# Substitutions in a nanobody modelled against a MoaD/ThiS family protein

## The starting design

The target is a MoaD/ThiS family protein from Actinomycetota, possibly one domain of it, and the binder is a nanobody. All structures here are predicted, and each effect on binding is a computational judgement of the modelled interface, not a measurement.

Target sequence: MPVVILRAPLKDLAGGNRELRLGGADVRAVIRSLESSWPKTIGWILDDQGRVRQHVNVFLNGERVREDAKVGADDTIHVLASITGGA

Starting nanobody: EVQLVESGGGLVQPGGSLRLSCVGSGRGFNDYVVGWYRQAPGQEPEFLARIVGTSRTYYADSVKGRFTISRDLAKSTVYLQMDYLKPEDTAVYYCNADKPWTEDEAWGQGTQVTVSS

Predicted complex (target, then binder):
């Protein structure tokens, strides 16, 4: 299963876990797995249309991707938000 | 800051139905993600349902098919329709609202639901 890396505040919504192994064949599916396990995360990463929210960045093995990027079992996903006005 | 008030709880027989309401006040309540939780005595709070925007709903497996969350933007209200109630649904029901990527979160005071014959 891919590894999802979270930081505050998402980490705190996911039980304080910085690293989670979650199933899914694409970024959207992995995020849905996160939401199923940690319902307080629902609405934080994906919007109501299932797209990555504006000002939320998802990185797949260091590359910025969208929700439909395919994910393999050894992949690493980082979820970050812009907290300064540059990004 | 938003404030939440729940209503609609009460005593109902097994197999009955109730509709809970969560009325939000304050600017921007319609932009908040809203959910329902319950807590039975001596247990941790349990997630039930959550709604994003007006169309995206999520349910815990324990209530899927029996509970329905919905939202009326004009009334600043989120509902939890509860059907086929069982004694194990007895709990205090809380609504919760949060605005993603902020510290803005609110809880209602809770409304008691008791399912007993």
């Amino acid at each position: 299963m891919p590894v999802v890396i979270l930081r505050a505040p998402l980490k705190d919504l996911a039980g304080g876990n910085r690293e989670l192994r979650l199933g899914g064949a694409d970024v959207r599916a992995v995020i849905r797995s996160l939401e199923s396990s940690w319902p307080k995360t629902i609405g934080w990463i994906l919007d109501d249309q299932g797209r990555v929210r504006q000002h939320v960045n998802v990185f797949l093995n260091g590359e910025r991707v969208r929700e439909d990027a395919k994910v393999g079992a050894d992949d690493t996903i980082h979820v970050l938000a812009s907290i300064t006005g540059g990004a | 800051e938003v404030q939440l008030v729940e209503s609609g709880g009460g005593l109902v027989q097994p197999g009955g139905s109730l509709r809970l309401s969560c009325v939000g006040s304050g600017r921007g309540f319609n932009d908040y993600v809203v959910g329902w939780y319950r807590q039975a005595p001596g247990q941790e709070p349990e997630f039930l349902a959550r709604i994003v925007g007006t169309s995206r709903t999520y349910y815990a497996d324990s209530v899927k098919g029996r509970f329905t969350i919905s939202r009326d933007l004009a009334k600043s209200t989120v509902y939890l329709q509860m059907d086929y109630l069982k004694p194990e649904d007895t709990a205090v029901y809380y609504c919760n609202a949060d605005k993603p990527w902020t510290e803005d979160e609110a809880w209602g005071q809770g409304t008691q639901v008791t399912v007993s014959s």

Residues are numbered sequentially along each chain, not by an antibody scheme.

The nanobody sits over a target loop containing Ile42, Gly43 and Trp44. From CDR2, Arg50, Val52 and Tyr58 gather around the target's Ile42, while Arg56 reaches its Asp48. From CDR3, Asp98, Pro100 and Trp101 meet the target's Trp44, and Glu105 forms a salt bridge with its Lys40. Framework residues Tyr37 and Phe47 rest on the target's Lys40 and Pro39, respectively. This design is the first running best.

## Y58H

The candidate with Y58H in CDR2 has improved predicted binding. Tyr58 hydrogen-bonds to the target's Arg32 and lies against Glu35 and Ile42. The smaller histidine keeps the Ile42 contact and hydrogen-bonds to Glu35 instead. Nearby, the binder's Arg56 gains a salt bridge with Glu35 and hydrogen bonds to the target backbone at Leu46 and Asp47, so the benefit may be partly indirect. Y58H is carried forward.

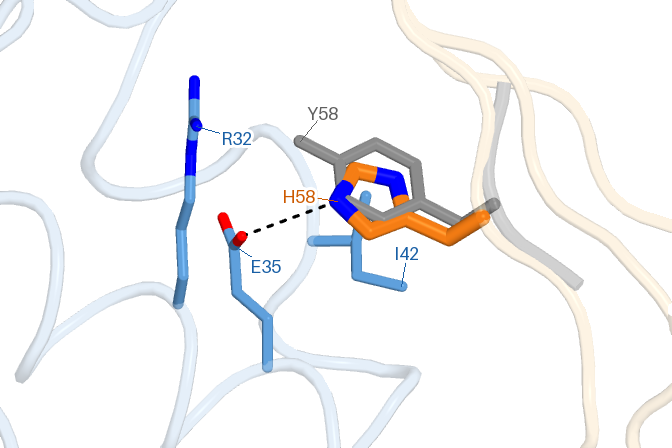
Y58H beside target Arg32, Glu35 and Ile42, with the old side chain gray, the new one orange and target residues blue. Here and below, any dashes link polar atoms that lie close in one sampled model; the text follows the consensus of the predictions, so the two can differ.

## R50K and D98S

Combining R50K in CDR2 with D98S in CDR3 sharply lowers predicted affinity. Arg50 hydrogen-bonds to the backbone of the target's Ile42, whereas lysine bonds at Pro39. Serine loses Asp98's hydrogen bond to the target's Trp44, and the binder's Val52 slips off Ile42. Either substitution could be responsible, and neither is kept.

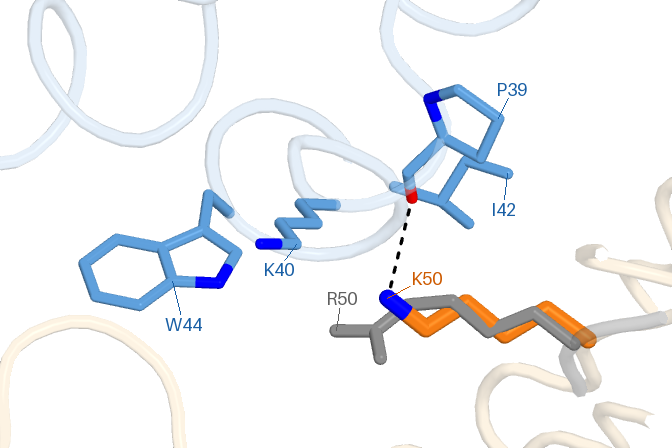
R50K with target Pro39, Lys40, Ile42 and Trp44.

## V52I and R56H

With V52I and R56H, both in CDR2, the candidate scores far below the running best. No reliable complex is predicted. Val52 normally fits against the target's Ile42, Gly43 and Asp48, where isoleucine may be too large, and histidine may be unable to replace Arg56's salt bridge and backbone bonds. Their effects cannot be separated, and both are dropped.

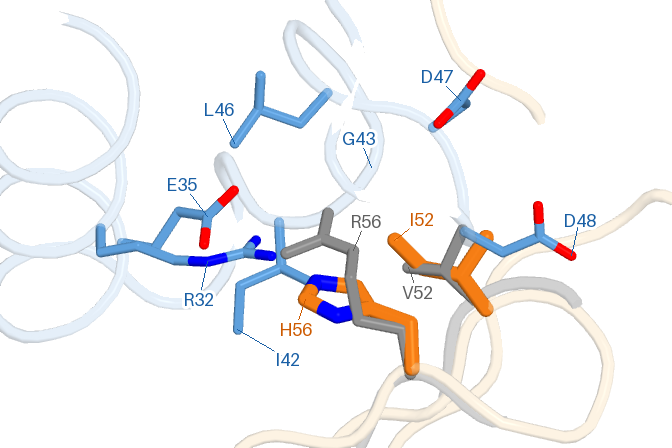
R56H and V52I among target Arg32, Glu35, Ile42, Gly43 and Asp48.

## S55L

Predicted binding is essentially unchanged by S55L in CDR2. Serine only grazes the target's Asp48 and Gln49, and leucine only grazes Asp48. Neither does much in this setting, and serine stays.

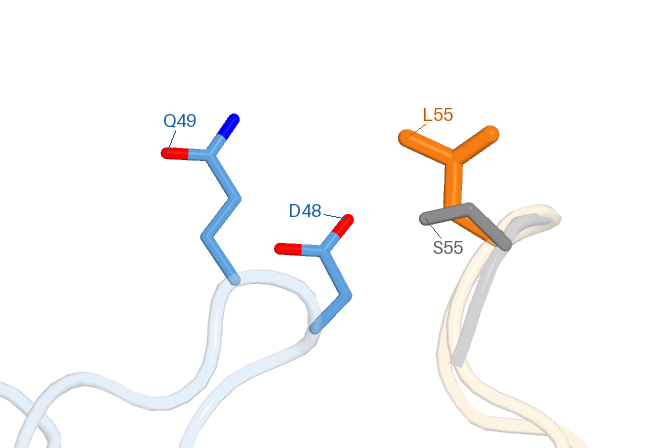
S55L next to target Asp48 and Gln49.

## P100L

P100L in CDR3 greatly reduces predicted binding. Pro100 lies against the target's Trp44 and Arg53, while the leucine candidate has no dependable placement. Proline restricts the backbone as well as offering a nonpolar surface, so it may help shape CDR3. It is retained.

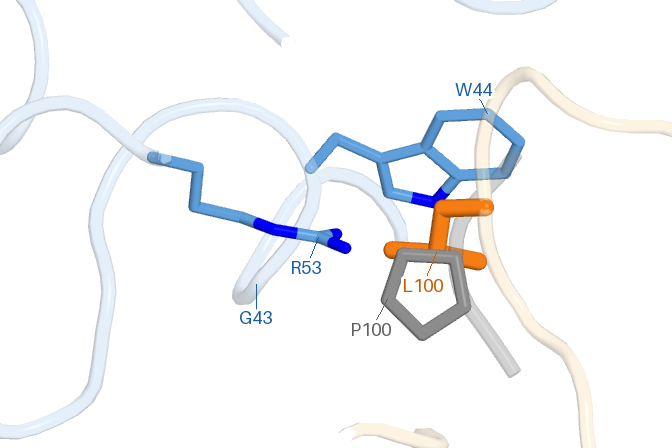
P100L near target Gly43, Trp44 and Arg53.

## W101Q

Predicted affinity is far lower with W101Q in CDR3. Trp101 nestles among the target's Pro9, Leu10, Trp44, Val56 and Ala81 and hydrogen-bonds to the Trp44 backbone. With glutamine, the modelled position of the nanobody becomes uncertain. An amide can hydrogen-bond, but is probably a poor replacement for a broad ring in this hydrophobic pocket. Tryptophan stays.

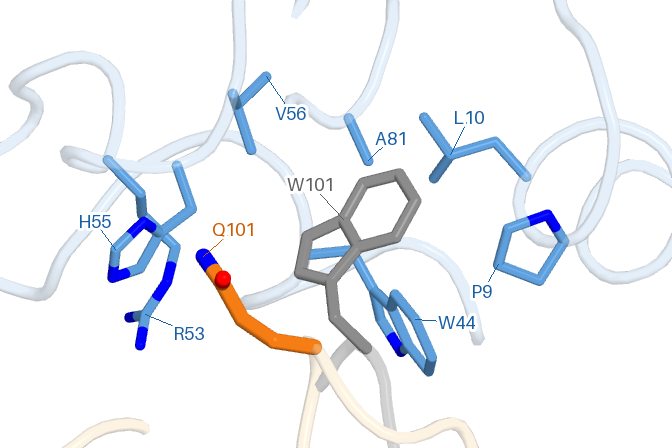
W101Q among target Pro9, Leu10, Trp44, Val56 and Ala81.

## V33A and W101I

The candidate pairing V33A in CDR1 with W101I scores well below the running best. Again, no trustworthy arrangement emerges. Alanine trims a valine that covers the target's Gly43, and isoleucine, though hydrophobic, lacks tryptophan's flat ring and hydrogen-bond donor. Either loss may matter, and the pair is discarded.

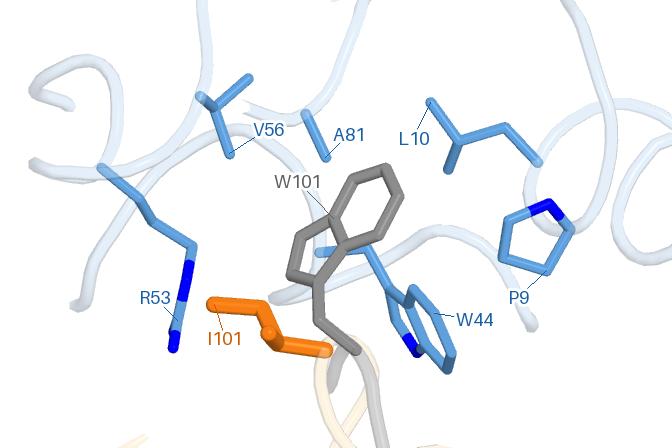
W101I, laid onto the earlier design's pose, with target Pro9, Leu10, Trp44, Val56 and Ala81.

## V33N and P100A

Together, V33N and P100A bring a large drop in predicted binding. Val33 sits against the target's Gly43, whereas the polar asparagine only brushes residues 42 to 44. Ala100 still touches the target's Trp44 but loses proline's contact with Arg53. The binder's Tyr37 gains contact with the target's Lys40, apparently too little to offset looser packing at the substituted sites. Neither substitution is kept.

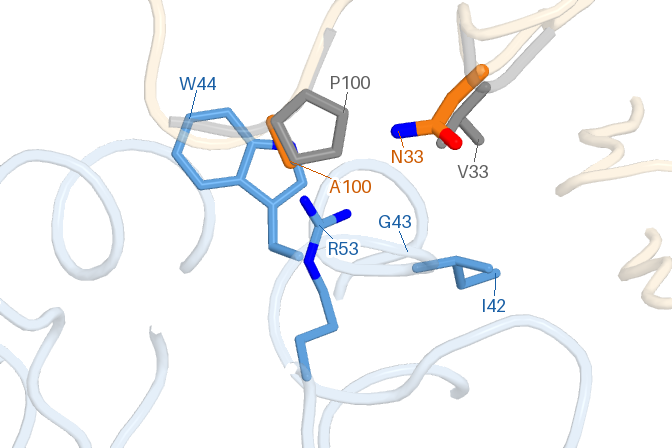
P100A and V33N with target Ile42, Gly43, Trp44 and Arg53.

## R56Y

Predicted affinity is higher with R56Y. Arg56 has a salt bridge to the target's Glu35 and backbone bonds at Leu46 and Asp47, but it also sits near the positively charged Arg32. Tyrosine gives up those bonds and lays its ring against Arg32, Ile42 and Asp48. The binder's Ser55 now hydrogen-bonds to the target's Asp48 and Gln49.

Relief of charge repulsion, together with the new contacts, plausibly outweighs the lost bonds. A salt bridge has to be judged along with the other charges around it. The running best now carries Y58H and R56Y.

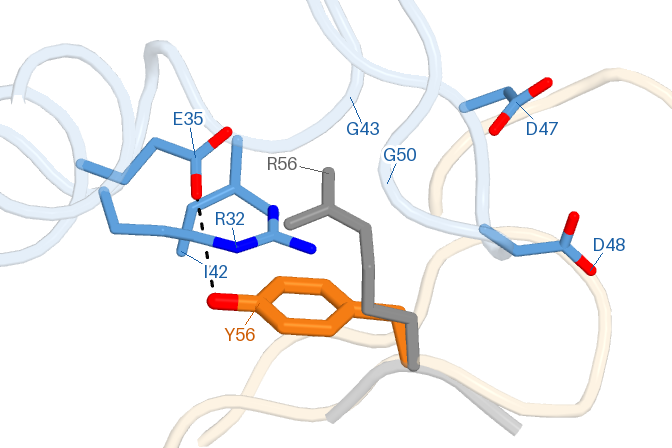
R56Y with target Arg32, Glu35, Ile42 and Asp48.

## D104S

D104S in CDR3 leaves predicted binding about the same. Neither aspartate nor serine makes lasting contact with the target. The binder's Arg50 loses its hydrogen bond to the backbone of target Lys40, at no evident cost. Asp104 remains.

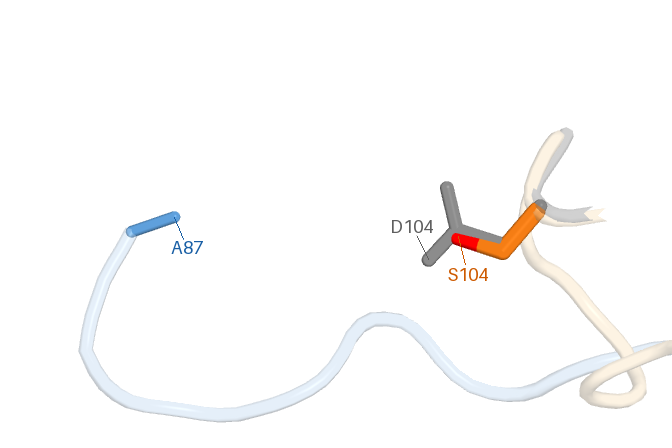
D104S with target Ala87.

## R50F

The R50F candidate scores far below the running best. Arg50 hydrogen-bonds to the target backbone at Pro39, Lys40 and Ile42, and with phenylalanine no convincing complex is found. This stretch lies where a target helix ends, a setting that often leaves carbonyl oxygens exposed. Arginine can donate hydrogen bonds to such groups and a phenyl ring cannot, which probably explains the loss. Arginine is kept.

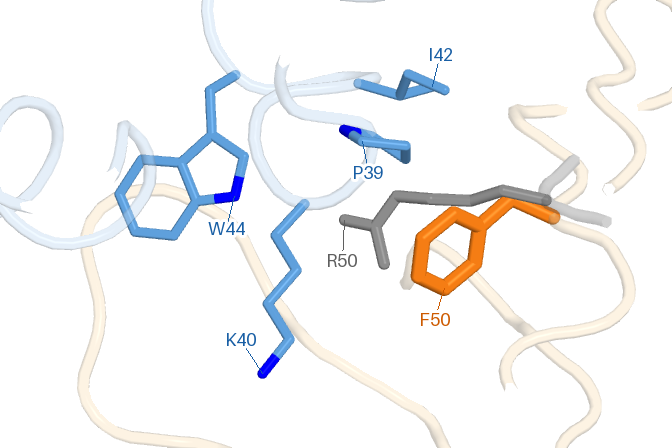
R50F beside target Pro39, Lys40, Ile42 and Trp44.

## W101G

W101G makes predicted affinity much lower. The nanobody no longer settles into a well-defined position. Glycine removes the side chain that fills the pocket between the target's Pro9, Trp44 and Ala81, and may also make CDR3 more flexible. Trp101 stays.

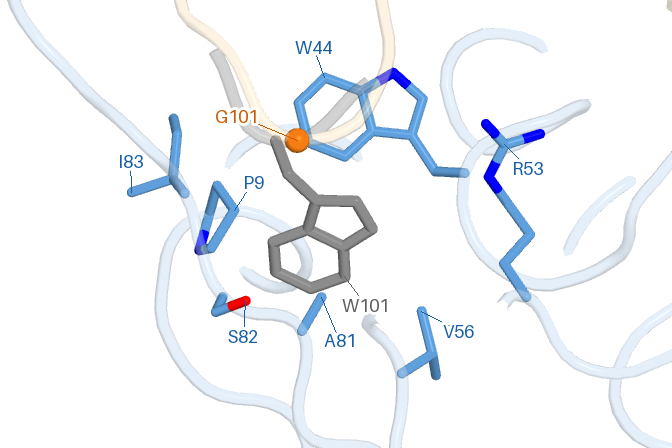
W101G with target Pro9, Trp44, Val56 and Ala81.

## G28N and S55L

Predicted binding improves when G28N in CDR1 is combined with S55L. Residue 28 has no stable target contact as either glycine or asparagine. Leu55 exchanges serine's hydrogen bonds with the target's Asp48 and Gln49 for packing against Asp48.

These contacts do not clearly explain the gain. S55L alone made little difference earlier, but its neighbour was then Arg56 rather than Tyr56, so neither substitution can be given the credit. Both join the running best.

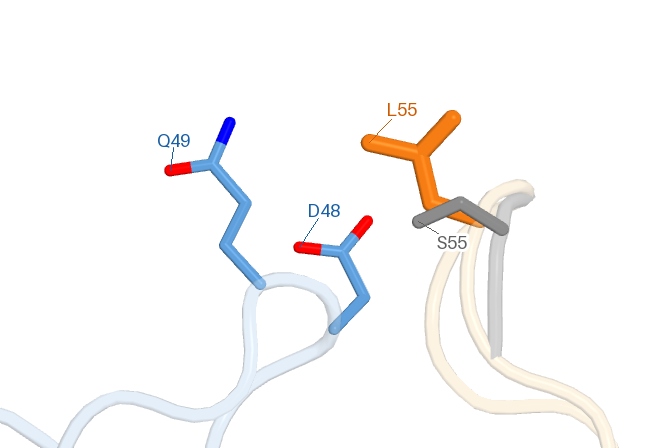
S55L beside target Asp48 and Gln49.

## W101Y

With W101Y, predicted binding is reduced. Tyrosine preserves most of tryptophan's pocket contacts and a hydrogen bond to the backbone of target Trp44. It reaches the target's Ile83 but loses Leu10, and the binder's Arg50 loses its bond to the Lys40 backbone. The decline is milder than with glutamine or glycine, suggesting that the pocket prefers an aromatic ring and is best filled by the larger one. Tryptophan is retained.

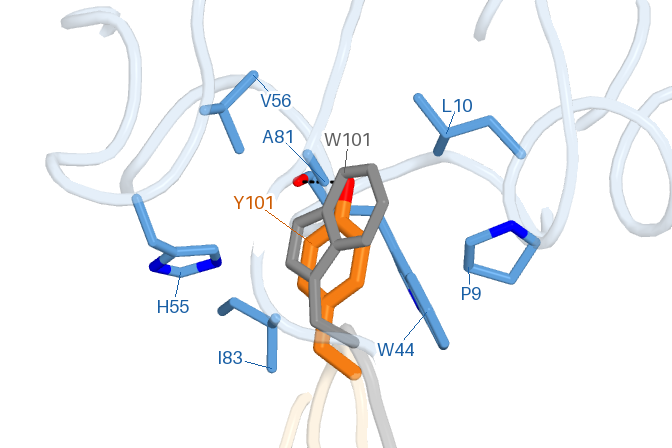
W101Y among target Pro9, Leu10, Trp44, Val56, Ala81 and Ile83.

## V52Y

V52Y lowers predicted affinity steeply. The compact valine fits against the target's Ile42, Gly43 and Asp48, while the tyrosine candidate cannot be placed with confidence. Glycine lets a partner come close to the backbone, so there is probably little room for a ring. This agrees with the earlier candidate containing V52I, and valine stays.

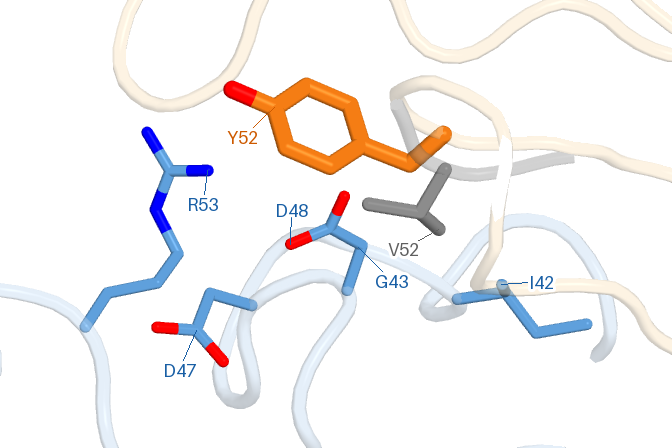
V52Y, laid onto the earlier design's pose, near target Ile42, Gly43 and Asp48.

## K99S

For K99S in CDR3, predicted binding is greatly reduced. No reliable complex results, although Lys99 only skims the target's Trp44. Its target contacts do not account for so large an effect; it may instead support the shape of CDR3. Lysine is kept.

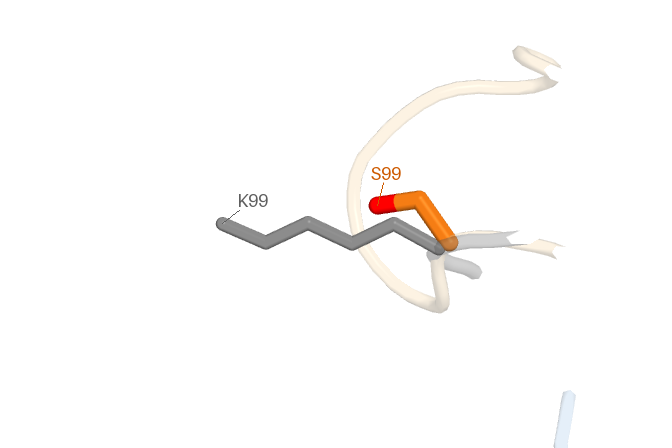
K99S, laid onto the earlier design's pose, with no target residue close enough to be drawn.

## D98N

The D98N candidate scores below the running best. Asp98 hydrogen-bonds to the target's Trp44, which asparagine, similar in size but neutral, scarcely touches. The binder's Arg50 also loses contact with the target's Lys40 and its backbone bond at Ile42. The carboxylate may both accept a hydrogen bond and help position Arg50, a reading consistent with the earlier candidate containing D98S. Aspartate remains.

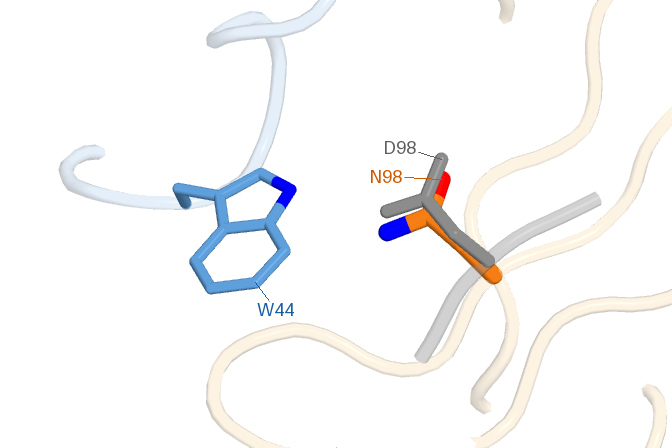
D98N next to target Trp44.

## Y56R and T102S

Predicted affinity is much lower with Y56R in CDR2 and T102S in CDR3. Arg56 recovers its salt bridge with the target's Glu35 and its backbone bonds, but again lies near the like-charged Arg32 and lacks tyrosine's packing on Ile42. The binder's Leu55 also leaves the target's Asp48. Residue 102 makes only glancing contact with the target's Trp44 in either form. The result fits the earlier preference for Tyr56, though T102S may contribute. Neither is carried forward.

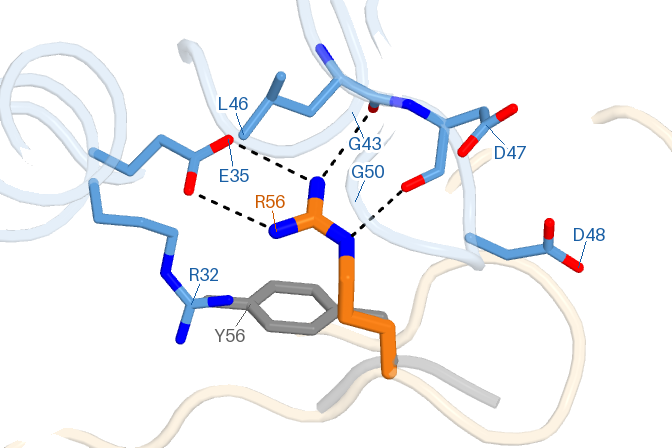
Y56R with target Arg32, Glu35, Leu46, Asp47 and Asp48.

## The best design

The best design overall carries G28N, S55L, R56Y and Y58H. Its predicted binding is far better than that of the starting design, and its interface is modelled with confidence. His58 now rests against the target's Ser36 and Ile42, without its earlier hydrogen bond to Glu35.

Final nanobody: EVQLVESGGGLVQPGGSLRLSCVGSGRNFNDYVVGWYRQAPGQEPEFLARIVGTLYTHYADSVKGRFTISRDLAKSTVYLQMDYLKPEDTAVYYCNADKPWTEDEAWGQGTQVTVSS

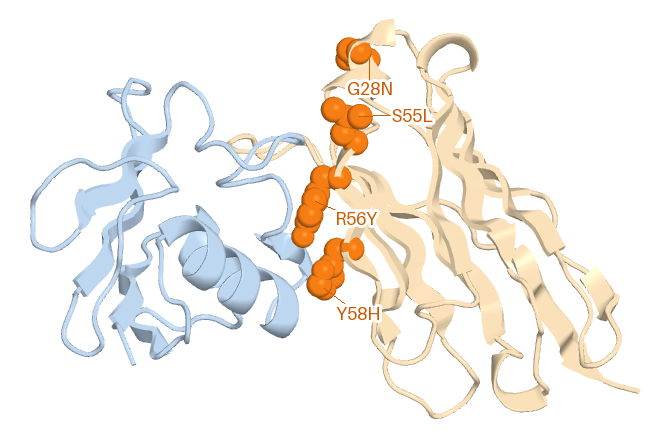
The whole final complex, with the target pale blue, the binder pale orange and side chains that differ from the start shown as orange spheres.

## What this target wants from a binder

The predictions favor a large aromatic side chain in the target pocket formed by Pro9, Leu10, Trp44, Val56 and Ala81, with tryptophan the best of those tried at binder position 101. Beside it, they favor proline at 100 and aspartate at 98, both meeting the target's Trp44. Lys99 is worth preserving despite its slight contact.

Around the target's Ile42, they favor arginine at binder position 50 to hydrogen-bond to the backbone, and a compact valine at 52. Val33 covers the target's Gly43, though it was never changed alone. Toward the target's Arg32, they favor a neutral tyrosine at 56, with histidine nearby at 58. Asn28 and Leu55 are supported only as a pair. The binder's Phe47 on target Pro39 and the salt bridge from Glu105 to target Lys40 persist but are untested.

The predictions argue against shrinking the side chain at 101, adding bulk at 52, removing the hydrogen-bond donor at 50 or the charge at 98, and placing a positive charge beside the target's Arg32.